# Antibody Fv variants against a TfoX N-terminal domain-containing protein

The target was a bacterial TfoX N-terminal domain-containing protein.

Target sequence (residues cited without a prefix): MPYDPHLADLMRDALKRRKGISEKKMFGGFCWMLNGNMLCGVEVGRFMFRVGKDLEAEALTRPGAVVIDFNGRRMGGMVWVEADACIETGLKDWISFAAQFAGSLPPK

Starting Fv (heavy chain H: and light chain L:, each numbered sequentially): VH: QVQLVESGGGVVQPGRSLRLSCAASGFDFHQYFMHWVRQAPGKGLEWVALIWPGGGNTYYSDSVKGRFTISRDNSKNTLYLQLKSLRPDDTAVYYCVGGELLNASEGLPHWGQGTLVTVSS VL: DIQMTQSPSSLSASIGDRVTITCRASRHISDNLNWYQHKPGRAPKLLIYEASSLRAGVPSRFSGSGSGTDFTFTISSLQPEDFATYYCQQTWDEHVAFGGGTKVDIK

Modelled complex:
């Protein structure tokens, strides 16, 4: 299973009051869209947040945040966040941070 | 401008191996879910394998599991399929197929033209 | 694994006819269903994604509907270029599956 169902439940609860959210399961993976644009995702032991290139450096200063490196290619504008660190510092705060970027994109 | 070009197909005897390659251009390859899909003569489309953008998550149809290996080299923009222990019913056109991670709900829009594998004694 | 049952397996139709193809998933897949057109000697072409969303550049005579387990694909007025084989595909789980296909032939 490419994600932890408990982390998915935590994310779902944290997003429940935000307008424009849709939940997508694709290829066994699980992610959430804001107005049709990817906002965040869940894996085993960590969350993915789309923060955009301008906010990436700031995101990486937060506890548990690391770059996404796909086989030697950096995925700019996106970060992994260790689940325990994310929950401790505030999942809703991470969502709001990522929504600054995703909310600025044209709706799909 | 998006291109996926398969190579490595040919005629081989049962029990032998082949390696298929797919050269990708015109897009950020490392951001894509990549698949192999095949079509045997007179048959429908059959999904073969999936690899996630990071390369660590791979999944196979039951018909090829344990015999085929999907892999990717994001530095070379290349997808691979290693076919081992080939059988006559592996005879098919093999398509390289991709869909972007950020638009994964929008299906599989990018297909190569395919490479023919014929397994015959 | 999720099985996709597509029907009919073939049909004959005349230009101008309304053509309807159905696809049933063995489990709930929400709207994670795509439709493809495949002509001999060419790569398959994505027409519809998310059950009902028409891909840019695809003619409006093509449409899709459904959610959950039961899905329908329609060509409202068949054109000469529409004679092809059509496939549904689920992408809900990591074991992707196509339907068996529907060949649309000239009557």
């Amino acid at each position: 299973m490419p994600y932890d169902p408990h982390l998915a439940d935590l994310m779902r609860d944290a997003l429940k009051r935000r307008k424009g959210i849709s939940e997508k399961k694709m290829f066994g993976g699980f992610c959430w869209m804001l107005n049709g644009n990817m906002l965040c995702g869940v894996e085993v032991g960590r969350f993915m947040f789309r923060v955009g290139k301008d906010l990436e450096a700031e995101a990486l200063t937060r506890p548990g945040a690391v770059v996404i490196d796909f086989n030697g290619r950096r995925m700019g504008g996106m970060v992994w966040v260790e689940a325990d660190a994310c929950i401790e510092t505030g999942l809703k705060d991470w969502i709001s941070f990522a929504a600054q970027f995703a909310g600025s994109l044209p709706p799909k | 401008q998006v291109q996926l070009v398969e190579s490595g197909g040919g005629v081989v005897q049962p029990g032998r191996s082949l390696r298929l390659s797919c050269a990708a251009s015109g897009f950020d390859f490392h951001q894509y879910f990549m698949h192999w899909v095949r079509q045997a003569p007179g048959k429908g489309l059959e999904w073969v394998a999936l690899i996630w953008p990071g390369g660590g998550n791979t999944y196979y149809s039951d018909s090829v599991k344990g015999r085929f290996t999907i892999s990717r080299d994001n530095s070379k923009n290349t997808l691979y399929l290693q076919l081992k222990s080939l059988r006559p019913d592996d005879t098919a056109v093999y398509y390289c197929v991709g869909g972007e991670l950020l638009n994964a709900s929008e299906g599989l829009p990018h297909w190569g033209q395919g490479t023919l594998v014929t397994v015959s004694s | 694994d999720i099985q996709m049952t597509q029907s009919p397996s073939s049909l004959s139709a005349s230009i101008g006819d309304r053509v309807t193809i159905t696809c049933r998933a063995s489990r709930h897949i929400s709207d994670n269903l795509n439709w493809y057109q495949h002509k001999p000697g060419r790569a398959p072409k994505l027409l519809i994604y998310e059950a009902s969303s028409l891909r840019a550049g695809v003619p409006s005579r093509f449409s899709g509907s459904g959610s959950g387990t039961d899905f329908t694909f329609t060509i409202s007025s068949l054109q000469p270029e529409d004679f092809a084989t059509y496939y549904c595909q689920q992408t809900w789980d990591e074991h992707v599956a196509f339907g068996g296909g529907t060949k649309v032939d000239i009557k």

All structures and binding effects described here were computed, not measured.

## 1. H:W52Y/H:E106R

In the starting design, H:W52 of CDR-H2 packed against target P2 and G29, while H:E106 of CDR-H3 only grazed K108. Following the two replacements, the target was predicted to be bound far more weakly than by this parent sequence.

No reliable pose emerged. Arginine may have been repelled by K108, or the tyrosine hydroxyl may have suited a nonpolar site poorly.

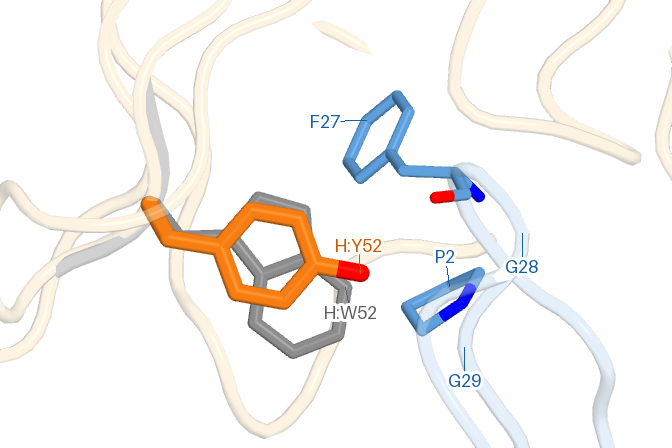
H:W52Y overlaid on the parent pose near target P2, F27, G28 and G29, with the old side chain gray, the new one orange and target residues blue. In every panel, a dashed line is a polar contact in that particular model; only those that persist from model to model count as bonds in the text.

## 2. H:Q31E/H:W52F

H:Q31 of CDR-H1 rested on target M75, and H:W52 on P2 and G29. The double mutant showed enhanced predicted binding and became the parent sequence.

H:E31 kept the M75 contact, while H:F52 shifted to F27, which lies in a target loop. H:L101 gained M38, H:L102 gained M75, and the backbone of framework H:S75 formed a hydrogen bond to R73. The smaller ring may have allowed closer seating around F27, although neither replacement was tested alone.

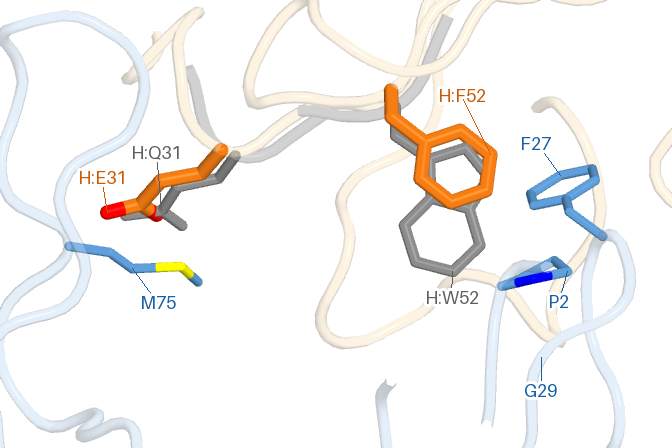
H:W52F and H:Q31E with target P2, F27, G29 and M75.

## 3. H:L101D

H:L101 of CDR-H3 lay against target M38, F70 and M75. The aspartate variant was predicted to be a far worse binder than the parent sequence.

The complex could not be modelled with confidence. Burying a carboxylate among methionines and a phenylalanine would cost hydration without supplying a counter-charge, which probably explained the loss.

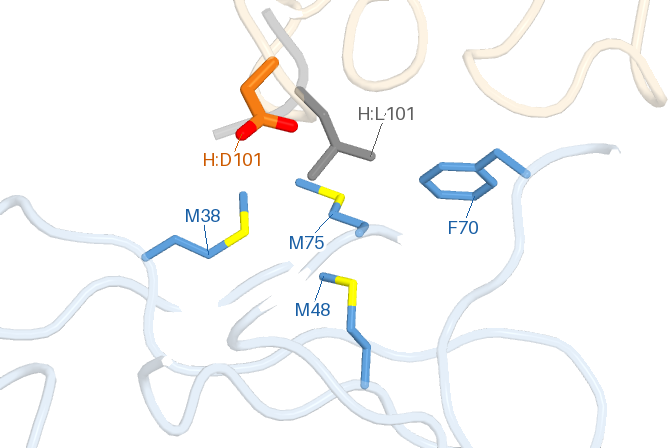
H:L101D overlaid on the parent pose beside target M38, M48, F70 and M75.

## 4. H:G54K/L:W92S

H:G54 of CDR-H2 was in marginal contact with target F70 and N71. L:W92 of CDR-L3 packed against K25 and shared a backbone hydrogen bond with G28. Together, the replacements were expected to weaken binding severely.

No dependable pose was obtained. Lysine may have crowded the F70 loop, and serine may have been too short to cover K25, but the effects could not be separated.

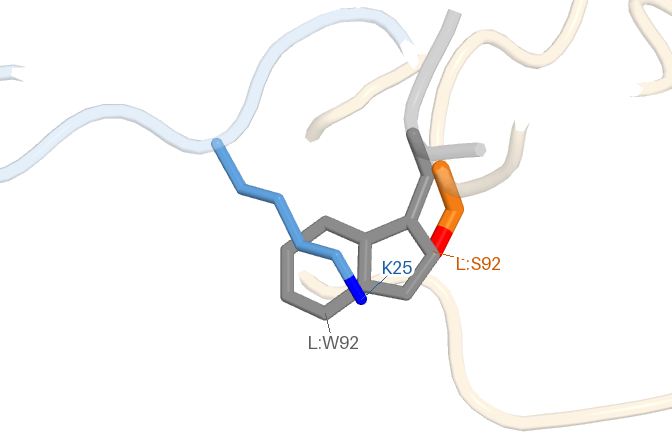
L:W92S overlaid on the parent pose next to target K25.

## 5. L:N32I

L:N32 of CDR-L1 formed a hydrogen bond to the backbone of K25, in a target strand. Isoleucine here greatly impaired predicted binding.

The variant's placement on the target was uncertain. An isoleucine side chain cannot form that hydrogen bond, a plausible cost in this parent sequence.

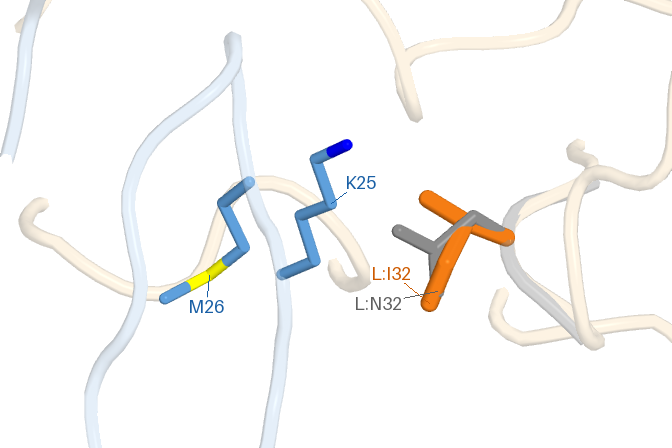
L:N32I overlaid on the parent pose near target K25 and M26.

## 6. H:L102R

H:L102 of CDR-H3 packed against target M38, R50, M75 and M78. In the arginine variant, predicted recognition of the target was essentially intact, and the parent sequence was retained.

H:R102 still touched R50 and M75 and formed a hydrogen bond to the G76 backbone. That bond may have offset both the lost M38 and M78 contacts and the like charge of R50 nearby.

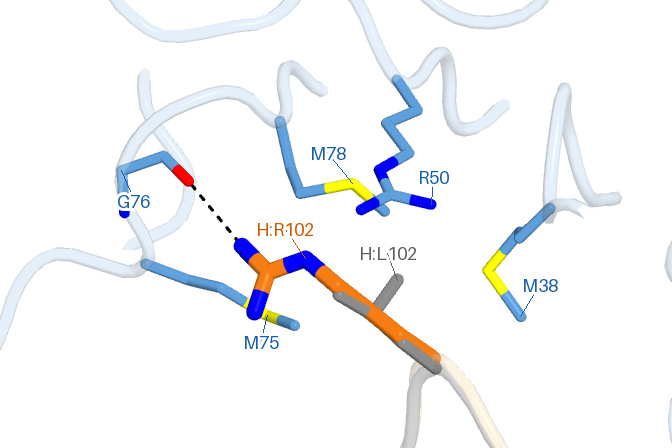
H:L102R with target M38, R50, M75, G76 and M78.

## 7. H:P53I/H:G55D

In CDR-H2, H:P53 sat against target F70, whereas H:G55 had no persistent contact. Following these replacements, the target was predicted to be bound much less well than by the parent sequence.

No trustworthy pose resulted. Proline and glycine often set the shape of a turn, so replacing them may have distorted the loop facing F70.

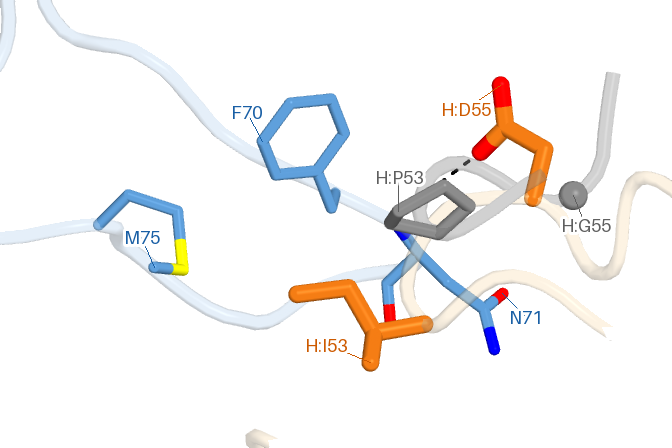
H:P53I and H:G55D with target F70, N71 and M75.

## 8. H:L50W

H:L50 of CDR-H2 was among the residues enclosing target F27. The tryptophan mutant showed diminished predicted binding.

H:W50 still touched F27, as H:A104 now did, but H:F52 moved from F27 to M1, whose backbone also bonded to H:Y59. The framework hydrogen bonds from H:N74 to F70 and from H:S75 to R73 disappeared. The bulky indole probably displaced its neighbour and shifted the heavy chain on the target.

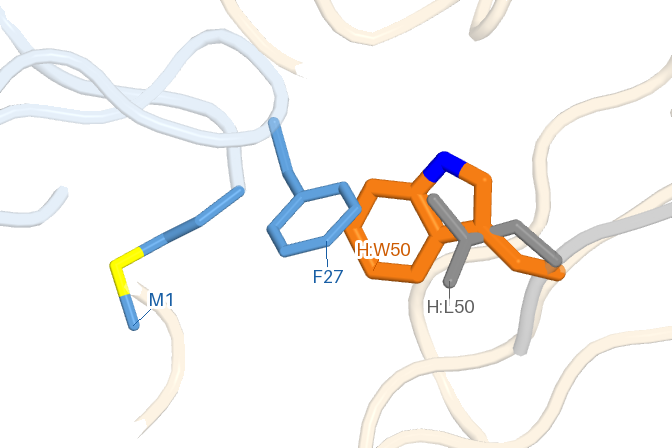
H:L50W with target M1 and F27.

## 9. H:L102R/L:N32I

This candidate combined two earlier replacements, removing the leucine that touched target M38, R50, M75 and M78 and the asparagine bonded to the K25 backbone. It was predicted to be a better binder than the parent sequence, and both replacements were carried forward.

H:R102 packed against M75 and bonded to the G76 backbone, still close to R50, while L:I32 lay against K24. H:A104 gained F27, and H:S105 lost M26. The contacts did not explain why a neutral replacement and a strongly unfavorable one helped in combination, but the asparagine's hydrogen bond was evidently dispensable in this setting.

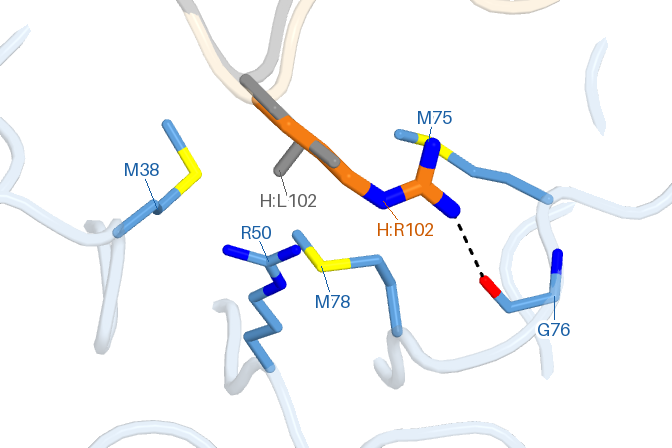
H:L102R with target M38, R50, M75, G76 and M78.

## 10. H:F52Q/H:L108Y

H:F52 now contacted target M1 and F27, and H:L108 of CDR-H3 only brushed F27. The pair of replacements was expected to weaken binding sharply.

The candidate had no well-defined pose. Glutamine removed an aromatic partner of F27, and tyrosine may have crowded the same pocket, so either could have been responsible.

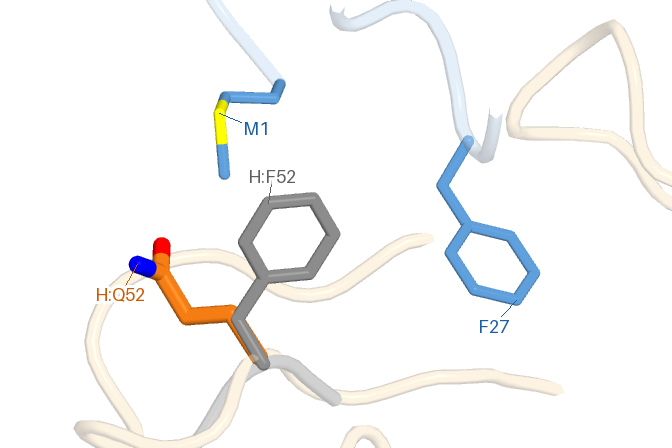
H:F52Q overlaid on the parent pose beside target M1 and F27.

## 11. H:H35L/L:V96F

H:H35 of CDR-H1 and L:V96 of CDR-L3 both packed against target F27. Replacing them with leucine and phenylalanine severely impaired predicted binding.

No convincing complex was modelled. Both new side chains were hydrophobic, which suggested that the pocket needed the appropriate shape as well. Phenylalanine may have taken space required by F27, or leucine may have substituted poorly for the flat histidine ring.

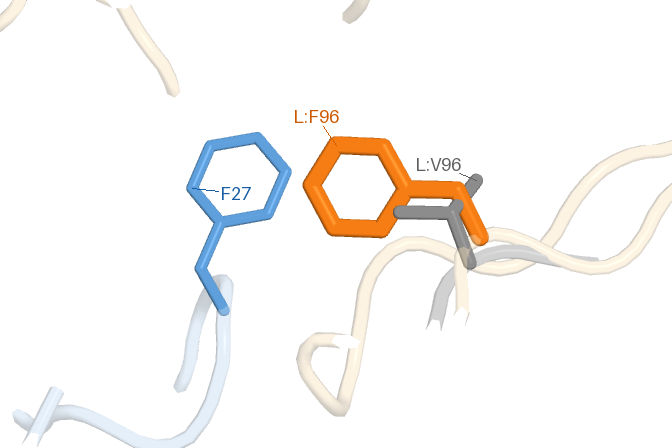
L:V96F overlaid on the parent pose next to target F27.

## 12. L:T91M/L:W92E

In CDR-L3, L:T91 packed against target F27 and bonded to it backbone to backbone. L:W92 lay along K25, with backbone hydrogen bonds to F27 and G28. In the double variant, predicted recognition of the target was better, and it became the parent sequence.

All these contacts persisted, and L:E92 added a salt bridge with K25. H:S105 and L:I32 gained M26 and L:E94 bonded to the M1 backbone, while H:A104 left F27 and H:S105 left K24. Charge pairing with K25 was a likely contributor, though methionine may also have fitted F27 better.

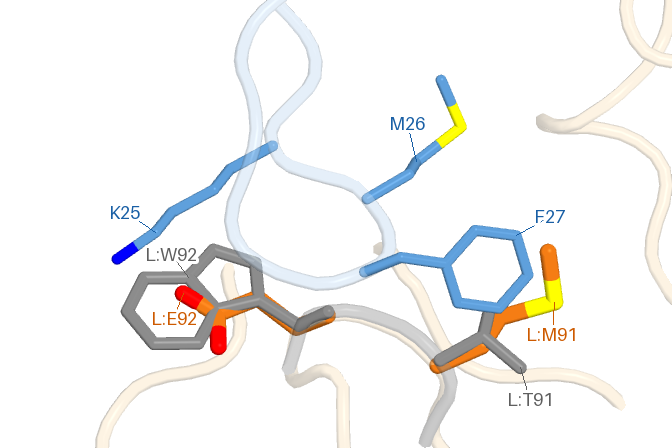
L:W92E and L:T91M with target K25, M26 and F27.

## 13. H:G99T/L:E92W

H:G99 of CDR-H3 had no stable target contact, whereas L:E92 packed against K25, paired with its charge and made backbone bonds to F27 and G28. Following both replacements, the target was predicted to be bound less well than by the parent sequence.

H:T99 made no lasting contact. L:W92 kept the packing and backbone bonds but lacked the salt bridge, the most apparent cost. The contacts of H:A104 with M26 and L:E94 with M1 were also lost.

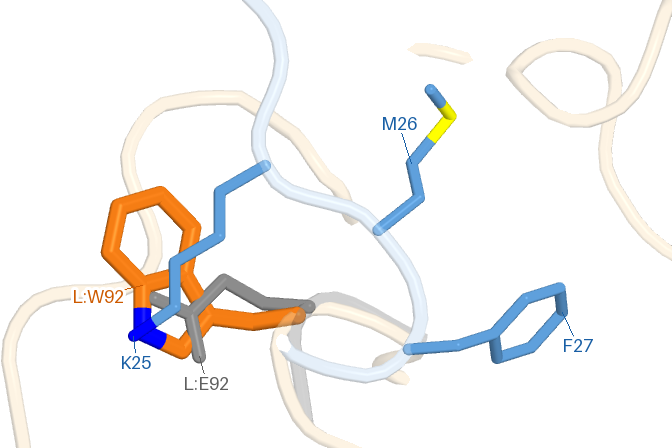
L:E92W with target K25, M26 and F27.

## 14. H:G99T

Threonine was next introduced alone at H:G99, which had no regular partner on the target. This mutant showed enhanced predicted binding and was adopted as the parent sequence.

H:T99 now packed against F27, probably filling a gap left by glycine. H:F52 moved from M1 to P2, while L:I32 lost K24 and L:E94 lost its bond to M1. Since the preceding candidate differed only at L:92, the comparison favored glutamate over tryptophan there.

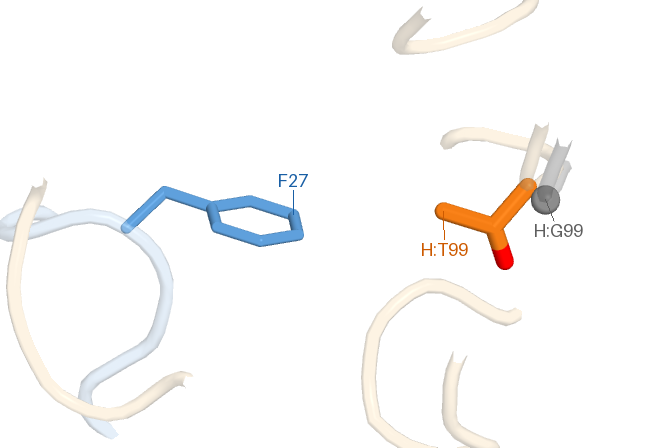
H:G99T with target F27.

## 15. H:G55Q/H:N103H

H:G55 lightly touched target N71, and H:N103 of CDR-H3 formed a hydrogen bond with K108. The variant was predicted to be a much worse binder than the parent sequence.

H:H103 kept the K108 bond, H:Q55 only skimmed F70 and N71, and L:E94 gained F27. However, the hydrogen bonds from H:G54 to N71 and H:N74 to F70 were lost, as was the H:F52 contact with P2. Losses clustered around CDR-H2 pointed toward the glycine replacement, although it was not isolated.

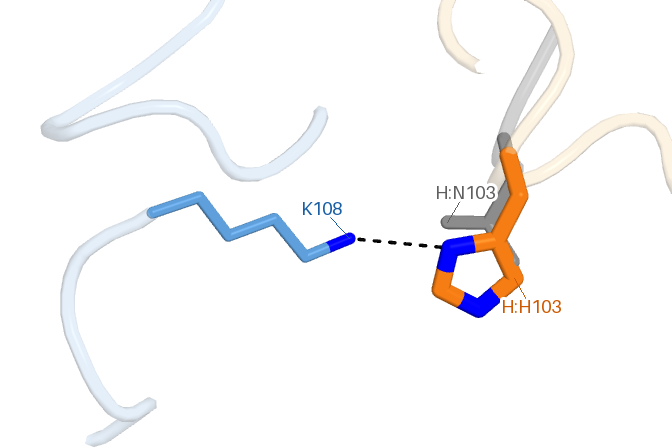
H:N103H with target K108.

## 16. H:F52K/L:M91G

H:F52 packed against target P2 and F27, while L:M91 met F27 through both its side chain and a backbone hydrogen bond. The two replacements were expected to weaken binding greatly.

H:K52 bonded to the F27 backbone and L:G91 kept its backbone bond, but neither packed against the ring. H:A104 gained F27, while the bonds from H:G54 to N71 and H:N74 to F70 disappeared. Polar contacts apparently could not make up for the lost nonpolar enclosure.

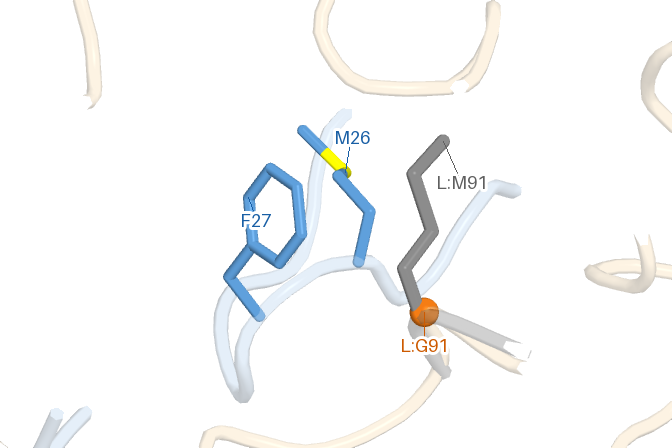
L:M91G with target M26 and F27.

## Final design and target preferences

Candidate 14 was the best overall, with a confidently modelled interface and far better predicted binding than the start. It carried H:Q31E/H:W52F/H:G99T/H:L102R and L:N32I/L:T91M/L:W92E.

Final sequence: VH: QVQLVESGGGVVQPGRSLRLSCAASGFDFHEYFMHWVRQAPGKGLEWVALIFPGGGNTYYSDSVKGRFTISRDNSKNTLYLQLKSLRPDDTAVYYCVGTELRNASEGLPHWGQGTLVTVSS VL: DIQMTQSPSSLSASIGDRVTITCRASRHISDILNWYQHKPGRAPKLLIYEASSLRAGVPSRFSGSGSGTDFTFTISSLQPEDFATYYCQQMEDEHVAFGGGTKVDIK

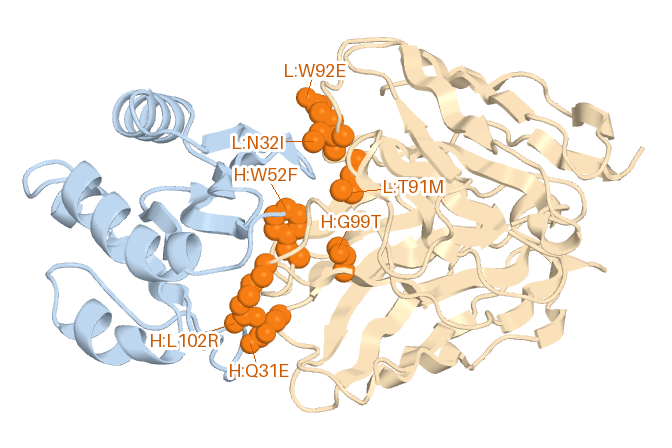
The final complex, with the target pale blue, the binder pale orange and side chains that differ from the start as orange spheres.

The predictions favored a close-fitting, largely nonpolar pocket for target F27, built from H:F33, H:H35, H:L50, H:F52, H:T99, L:M91 and L:V96. They also favored acidic partners for the target's lysines: L:D31 and L:E50 for K24, L:E92 for K25 and H:E106 for K108. Backbone bonds from CDR-L3 to F27 and G28 anchored this region.

The patch formed by M38, M48, F70 and M75 favored a hydrophobic residue at H:101, whereas H:102 accepted an arginine that reached the G76 backbone. The loop from F70 to R74 was held by H:H30, H:P53, H:G54 and framework H:N74 and H:S75.

The predictions argued against aspartate at H:101, tryptophan at H:50, and isoleucine at L:32 without H:R102. On the weaker evidence of paired replacements, they also disfavored polar residues at H:52, reshaping the F27 pocket at H:35 and L:96, and altering the proline and glycines from H:53 to H:55.